The binder covers two neighboring features of its target, a BrnT family toxin from Alphaproteobacteria: an exposed, acidic stretch of β-strand, and the C-terminal helix with its short tail. The binder is a nanobody of 122 residues. All structures and effects on binding described here come from computation, not from experiment.

Target sequence: MKIEYDEAKRLKILKERGLDLRESTEVLAGVYAEIEDARKDYGEARYRVWGFLRGRRVMLVWTPRGNAHRIITMRYAHEQEHEAIFRTLD

Starting nanobody: QVQLQESGGGLVQPGGSLRLSCSASGSTSGIKVMGWYRQALGKQRELVANINRRGRTFYIDSVKGRFTISRDNAKNMVYLQMNSLKPEDTAVYFCNALTRNSERPNLFYAYWGQGTQVTVSS

Predicted structure:
């Protein structure tokens, strides 16, 4: 899996949240749910992924760039929001 | 393709009640989850409640005990009964529906209504 990201944003998120956008590959290799917004007015697809990093709940956003995932952001997920997605999706 | 239309928003005093309704049309047999999100001025859209086809519900803590989500699968309707409303509940409320992609089981599509304004003010 190829990923890309804005390096300045990666460093800011790492400093402020303790999350490294490079670790998005681990999230996408695990158990996750992925939601695409069906409104097609954004010009490109955006995917919101609810998953796990080292046992912690995370949410990341990515968009396609050729055969790569461009990782826009990643944050720790609010436990209720993450639970809501996993609890009701099946 | 799923189309969603909300109704039931309005102006209400603190402590009052409102009932939001959302009608789904189009390819509705594929809908797995319906729910309500809200967006206050200057804030990001946040989940309020959702419900699956079997009636399993989830609520954020700030609305538990005050809001009730329900669903009529035969009519493709979802409802949000909002009681004991507070000024902090003021927001645009959006109906949401999730359908599962048939080839990628982890992928879902989210459909949204245009939103209905709820204003709680004294």
């Amino acid at each position: 899996m190829k990923i890309e990201y804005d390096e300045a944003k990666r460093l800011k998120i790492l400093k402020e949240r303790g999350l490294d956008l490079r670790e998005s590959t681990e999230v996408l290799a695990g158990v996750y749910a992925e939601i695409e917004d069906a409104r097609k007015d954004y010009g490109e697809a955006r995917y919101r992924v609810w998953g796990f990093l080292r046992g912690r709940r995370v949410m990341l956003v990515w968009t396609p760039r050729g055969n790569a995932h461009r990782i826009i952001t990643m944050r720790y997920a609010h436990e209720q929001e993450h639970e809501a997605i996993f609890r009701t999706l099946d | 393709q799923v189309q969603l239309q909300e109704s039931g928003g309005g102006l209400v005093q603190p402590g009052g009640s409102l009932r939001l309704s959302c009608s789904a049309s189009g390819s509705t047999s594929g809908i797995k989850v319906m729910g309500w999100y809200r967006q206050a001025l200057g804030k990001q859209r946040e989940l309020v409640a959702n419900i699956n086809r079997r009636g399993r519900t989830f609520y954020i803590d700030s609305v538990k005990g005050r809001f009730t989500i329900s669903r009529d699968n035969a009519k493709n309707m979802v409802y949000l009964q909002m009681n004991s409303l507070k000024p902090e509940d003021t927001a645009v409320y959006f109906c949401n529906a999730l359908t599962r992609n048939s080839e990628r089981p982890n992928l879902f599509y989210a459909y949204w209504g245009q939103g209905t304004q709820v204003t709680v003010s004294s």

Residues are numbered sequentially along each chain, without an antibody numbering scheme. The nanobody's CDR3 lies along the target's strand, pairing backbone to backbone with E34, E36 and the adjoining A38. CDR2 rests on the target's helix, from Q80 to T88. Mutations are always in the binder, and each mutant is compared with the template, the best design so far.

The first mutant is F58Y/N106D. F58 in CDR2 lies against the target's Q80, E83 and A84, while N106 in CDR3 touches Y32 and pairs with the backbone of E34. The mutant ranks worse and has no reliable pose. An aspartate beside the acidic strand may be repelled, though the added hydroxyl could also be responsible.

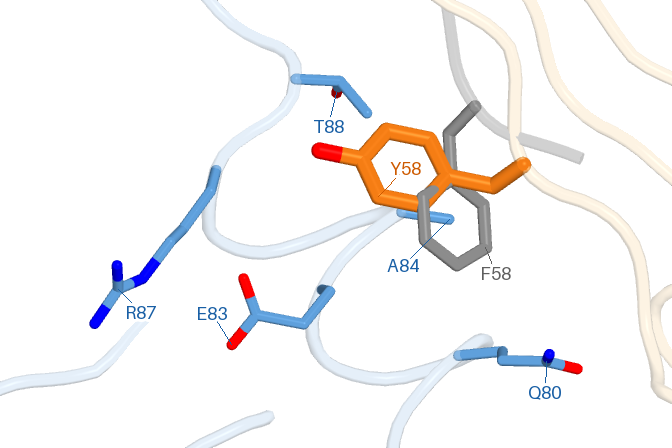
F58Y near the target's Q80, E83, A84, R87 and T88, with the old side chain gray, the new one orange and target residues blue. Throughout, dashed lines are the polar contacts of just the one model drawn; only those that persist from model to model count as bonds in the text.

R100L/L107P/Y111I changes CDR3, where R100 grazes the target's L89 and D90, L107 rests on E34 and Y47, and Y111 covers A38. Predicted affinity decreases sharply, and the binder's placement becomes uncertain. Proline is a natural suspect, since it tends to distort a paired strand.

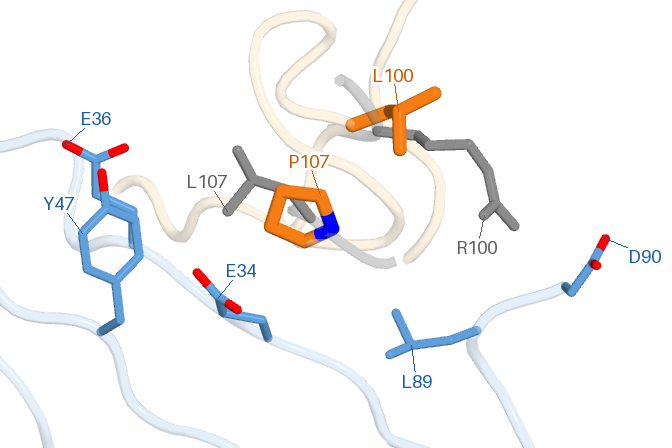
L107P and R100L overlaid on the template's pose, with the target's E34, E36, Y47, L89 and D90.

K32L/T99V/E103V replaces residues of CDR1 and CDR3 that have no lasting contact with the target. The ranking is essentially unchanged, so the template stays. L32 only brushes the target's L89, and neither valine finds a partner. Hydrophobic side chains probably offer little unless they have a surface to bury against.

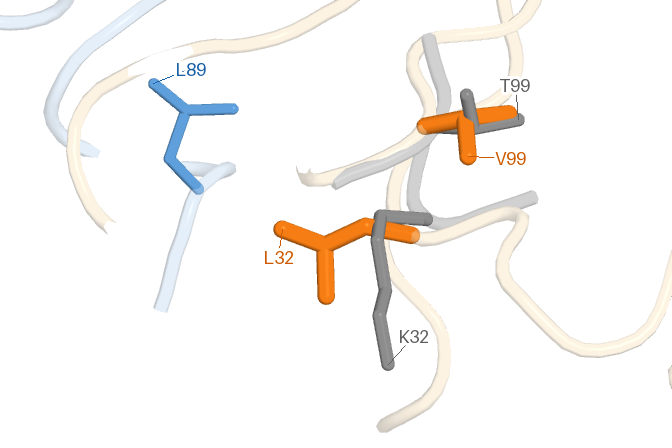
K32L and T99V with the target's L89.

In N50P/F58S/L98E, the binder gives up N50, which hydrogen-bonds to the target's T88, F58 on the helix, and L98, which nestles against I35 and L89. The mutant ranks far lower, with no dependable pose. Each change is plausibly costly: proline cannot supply that hydrogen bond, serine covers little of the helix, and glutamate brings charge to a hydrophobic spot.

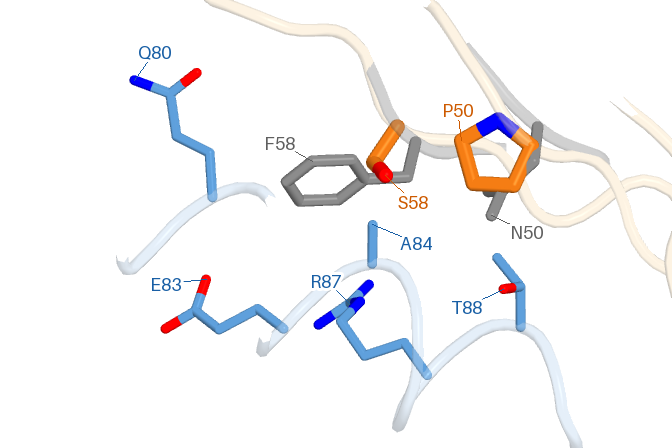
F58S and N50P with the target's Q80, E83, A84, R87 and T88.

N106L/A110K alters both ends of the paired CDR3 segment, N106 by the target's Y32 and E34, and A110, whose backbone bonds to E36 and A38. The modelled interface deteriorates, and no clear pose emerges. Either side chain may be a poor match, even though the original hydrogen bonds involve only backbone.

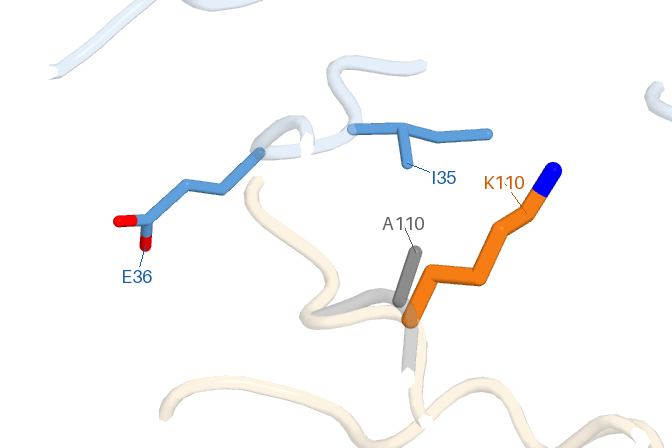
A110K with the target's I35 and E36.

Y59N/A110E changes the same alanine, along with Y59, a CDR2 residue with no steady contact. Predicted affinity increases greatly, and this mutant becomes the template. E110 keeps the backbone bonds, packs against the target's I35 and forms a salt bridge with R48, despite the like charge of D37 nearby. N59 just reaches Q80, while the binder's N50 and N52 gain bonds to the helix backbone and F58 gains contact with R87. The salt bridge is an attractive explanation, and R48 might also have repelled the earlier lysine, but the two mutations are not tested separately.

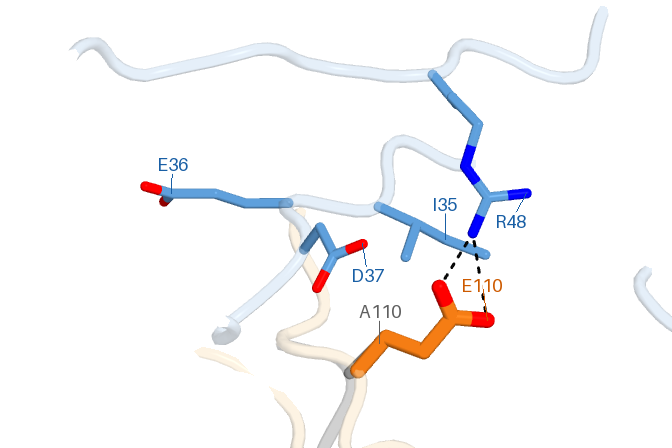
A110E with the target's I35, E36, D37 and R48.

V33A/F58Y/E110I involves V33 of CDR1, on the target's T88, F58 on the helix, and the new glutamate facing R48. It ranks much worse. I110 preserves the backbone pairing and touches I35 and D37, but the salt bridge is gone. Y58 loses R87, and the binder's N50 and N52 slip from their packing on T88. Weakening both patches at once probably accounts for the size of the drop.

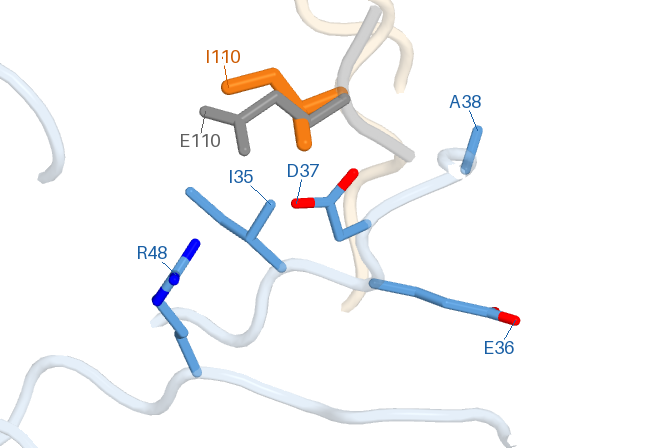
E110I with the target's I35, E36, D37, A38 and R48.

R56S/E110D shortens R56, which lies along the target's R87, and E110, the partner of R48. The pair is predicted to destabilize the complex considerably. D110 still makes the salt bridge and the glutamate's other contacts, whereas S56 hardly reaches R87 and the binder's N52 loses its bond to T88. The cost may lie in CDR2 or in a poorer reach for aspartate. Evidently the salt bridge alone is not enough.

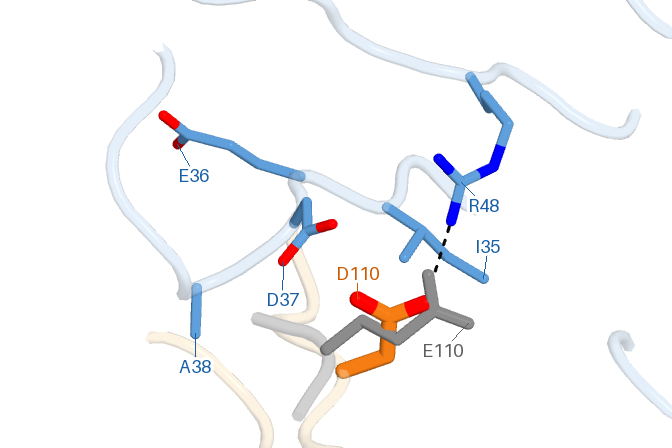
E110D with the target's I35, E36, D37, A38 and R48.

Next comes N50F/Y111F. N50 hydrogen-bonds to the target's T88 and the backbone of A84, and Y111 sits on A38. The mutant ranks about level with the template, which is retained. F50 packs against A84, I85 and T88, the binder's Y37 gains a hydrogen bond to E81, and F111 still covers A38. The new contacts may roughly repay the lost hydrogen bonds.

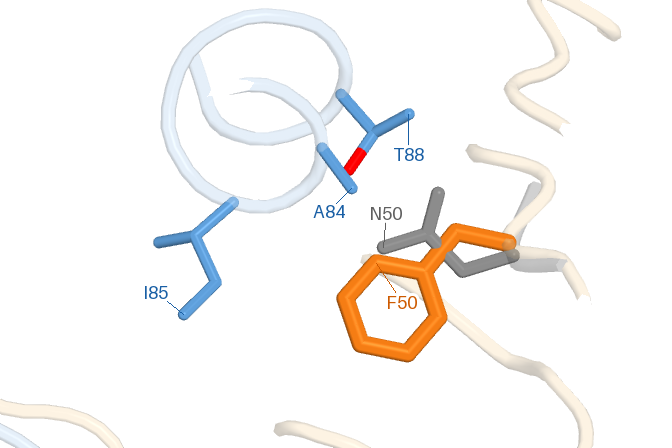
N50F with the target's A84, I85 and T88.

V33T/N50F/L107Y repeats that phenylalanine, while also changing V33 on the target's T88 and L107 on E34 and Y47. Here the modelled interface deteriorates markedly. Y107 adds a hydrogen bond to E36 and T33 still touches T88, but F50 no longer does, and the binder's N52 loses its bond there. Since N50F was tolerated before, its new companions are the likelier cause, perhaps by loosening the hold on T88.

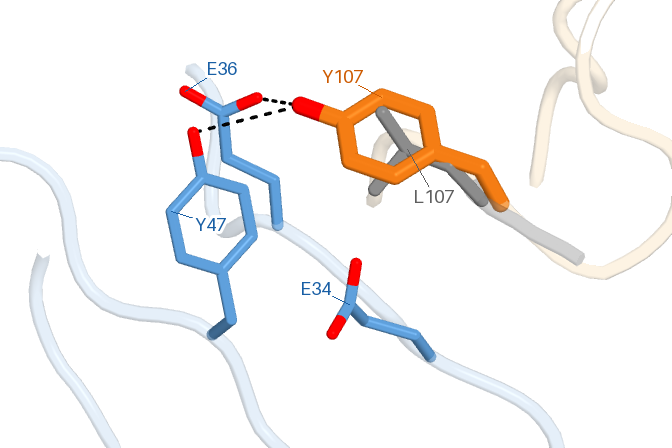
L107Y with the target's E34, E36 and Y47.

F58Y/Y111T modifies the binder's rings over the helix and over the target's A38. Predicted affinity decreases. Y58 keeps all the phenylalanine's partners, while T111 scarcely meets A38. The lost cover is the visible difference, although F58Y has now appeared repeatedly in lower-ranking mutants and may contribute.

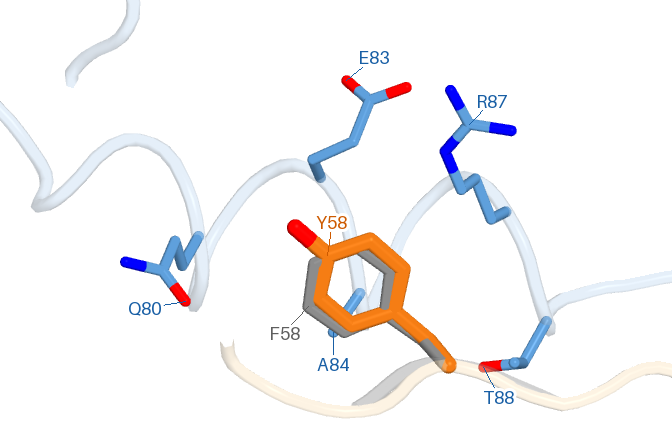
F58Y with the target's Q80, E83, A84, R87 and T88.

R104K/L107V/Y109F makes conservative changes in CDR3. R104 forms a salt bridge with the target's E34, L107 lies on E34 and Y47, and Y109 leans on E36. The result ranks lower. K104 makes no stable contact, V107 falls short of Y47, and F109 stays on E36. Length and shape seem to matter here, since lysine keeps the charge yet loses the bridge.

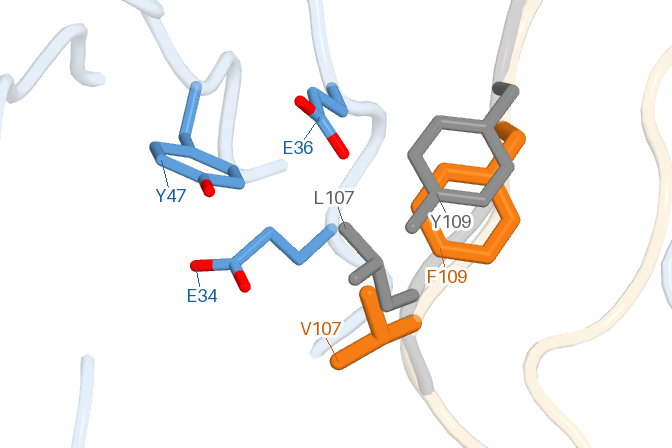
L107V and Y109F with the target's E34, E36 and Y47.

With R56K/N59E/Y111I, the residues replaced are those on the target's R87, at the fringe of Q80 and over A38. The set is predicted to destabilize the complex. K56 stays against R87, near its like charge, and bonds to its backbone, but E59 and I111 both lose touch with the target. As with threonine, a β-branched residue at 111 appears unable to stand in for a ring.

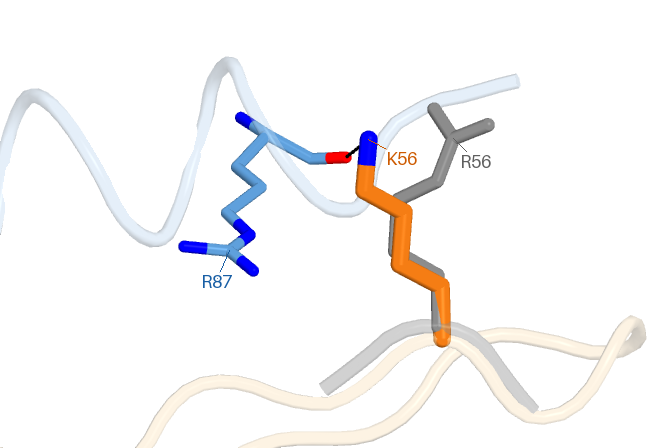
R56K with the target's R87.

T99V/E103S/N106K combines changes at the non-contacting T99 and E103 with one at N106, beside the target's Y32 and E34. The modelled interface improves, and all three mutations enter the template. K106 makes the same contacts as asparagine, and V99 and S103 make none, so contacts do not explain the gain. Removing a negative charge and adding a positive one may suit the acidic strand, consistent with the earlier mutants carrying D106 or L106.

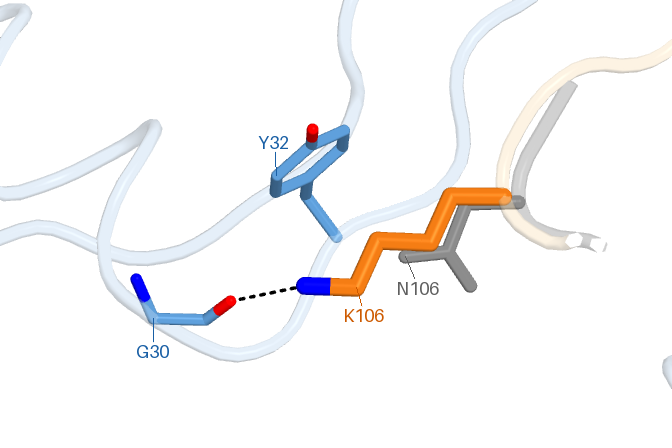
N106K with the target's G30 and Y32.

R100F/R104Q removes two CDR3 arginines: R100, now without a steady partner, and R104, bridged to the target's E34. Predicted affinity decreases steeply. Neither new residue engages the target. The missing salt bridge is the likeliest cause, possibly compounded by the loop's reduced positive charge.

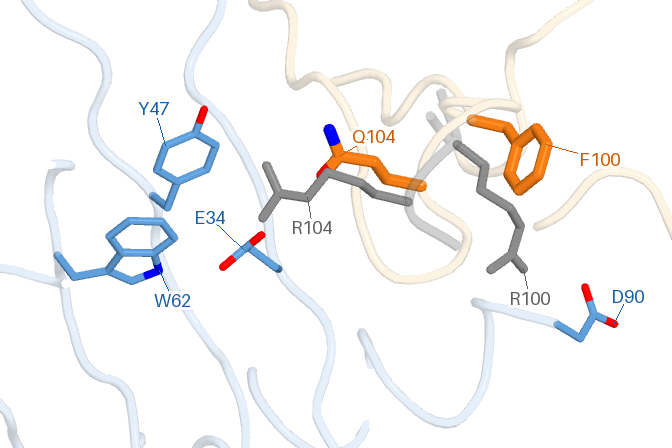
R104Q and R100F with the target's E34, Y47, W62 and D90.

F58W/R104L/L107I swaps the ring on the helix, the arginine paired with the target's E34, and the leucine on E34 and Y47. This mutant ranks far worse and cannot be placed with confidence. Leucine cannot form a salt bridge, and the bulkier tryptophan or the differently branched isoleucine may add to the penalty.

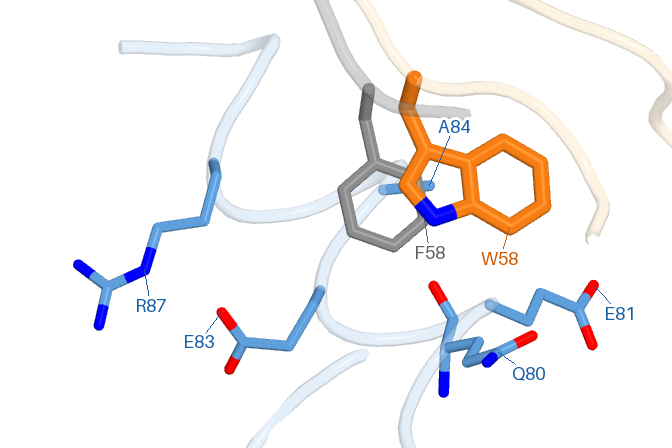
F58W with the target's Q80, E81, E83, A84 and R87.

K32S/Y109S trims K32, which has no regular contact, and Y109, which rests on the target's E36. The mutant ranks higher and takes over as the template. S32 lightly touches D90, and S109 skims E36 and A38. Such faint contacts do not account for the gain. Smaller side chains may simply let the loops settle more easily.

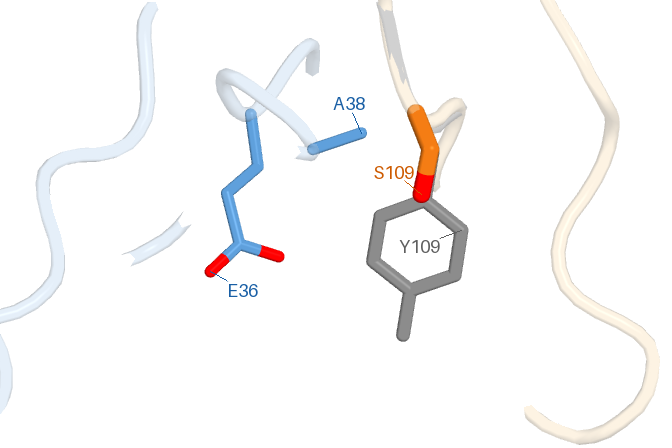
Y109S with the target's E36 and A38.

R104V/S109N replaces the partner of the target's E34 and the new serine near E36 and A38. It is predicted to destabilize the complex strongly. N109 gains a hydrogen bond to E36, but V104 contacts nothing steadily. As in the other mutants lacking R104, the lost salt bridge probably dominates.

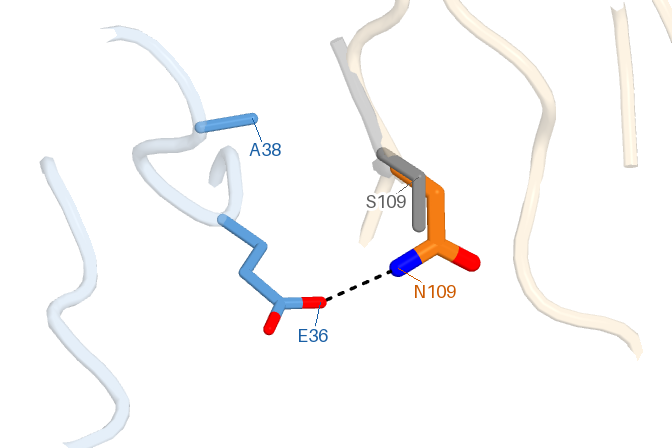
S109N with the target's E36 and A38.

N50Y/R54P/F58R reworks CDR2, where N50 bonds to the target's A84 and T88, R54 grazes D90, and F58 spans Q80, E83, A84 and R87. The mutant ranks much lower. Y50 touches A84 and I85 but not T88, P54 has no partner, and R58 retains only A84. The binder's R56 and I60 also lose their packing, suggesting a general loosening from the helix.

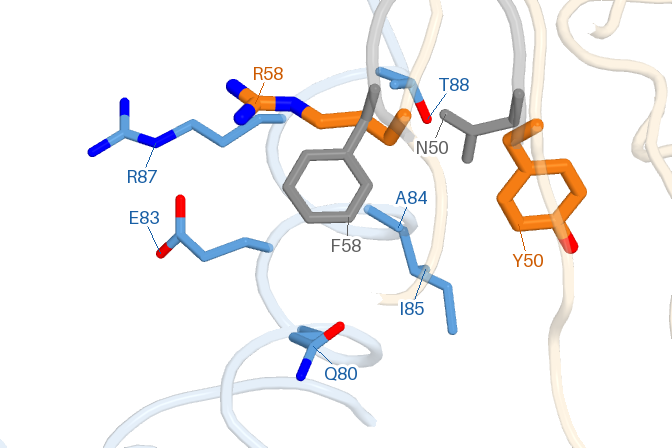
F58R and N50Y with the target's Q80, E83, A84, I85, R87 and T88.

The best design overall carries K32S/Y59N/T99V/E103S/N106K/Y109S/A110E. It ranks far higher than the starting nanobody and has a confidently predicted interface, in which K106 also hydrogen-bonds to the backbone of the target's G30.

Final nanobody: QVQLQESGGGLVQPGGSLRLSCSASGSTSGISVMGWYRQALGKQRELVANINRRGRTFNIDSVKGRFTISRDNAKNMVYLQMNSLKPEDTAVYFCNALVRNSSRPKLFSEYWGQGTQVTVSS

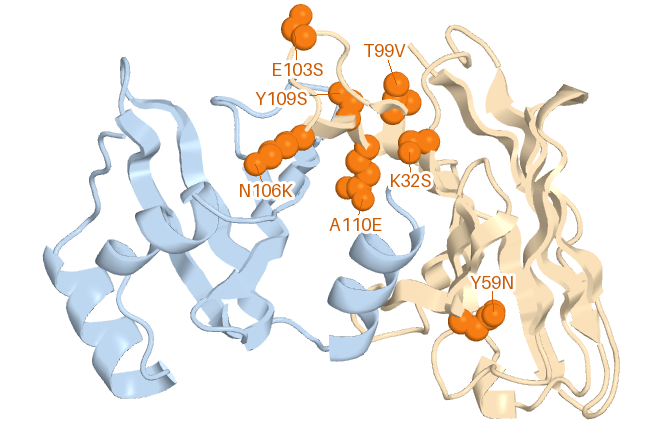
The final complex, with the target pale blue, the binder pale orange and side chains that differ from the start as orange spheres.

Along the target's strand, the predictions favor a CDR3 that pairs backbone to backbone through positions 106, 108 and 110, with charges matched to local partners: arginine at 104 for the target's E34, and glutamate at 110 for R48. They also favor lysine at 106, leucine at 107 against Y47, and an aromatic ring at 111 over A38. A small serine suffices at 109.

On the helix, they favor phenylalanine at 58, a long side chain such as arginine at 56 along the target's R87, and a close hold on T88 by the binder's V33, N50 and N52, although phenylalanine can be tolerated at 50. The binder's L98 and F108 supply hydrophobic contact with the target's I35 and L89.

Because the mutations come in groups, these preferences remain inferences. The predictions argue against replacing R104 or F58, even conservatively, against proline in the paired strand, and against giving up an established salt bridge or the packing on T88 for a new hydrogen bond elsewhere.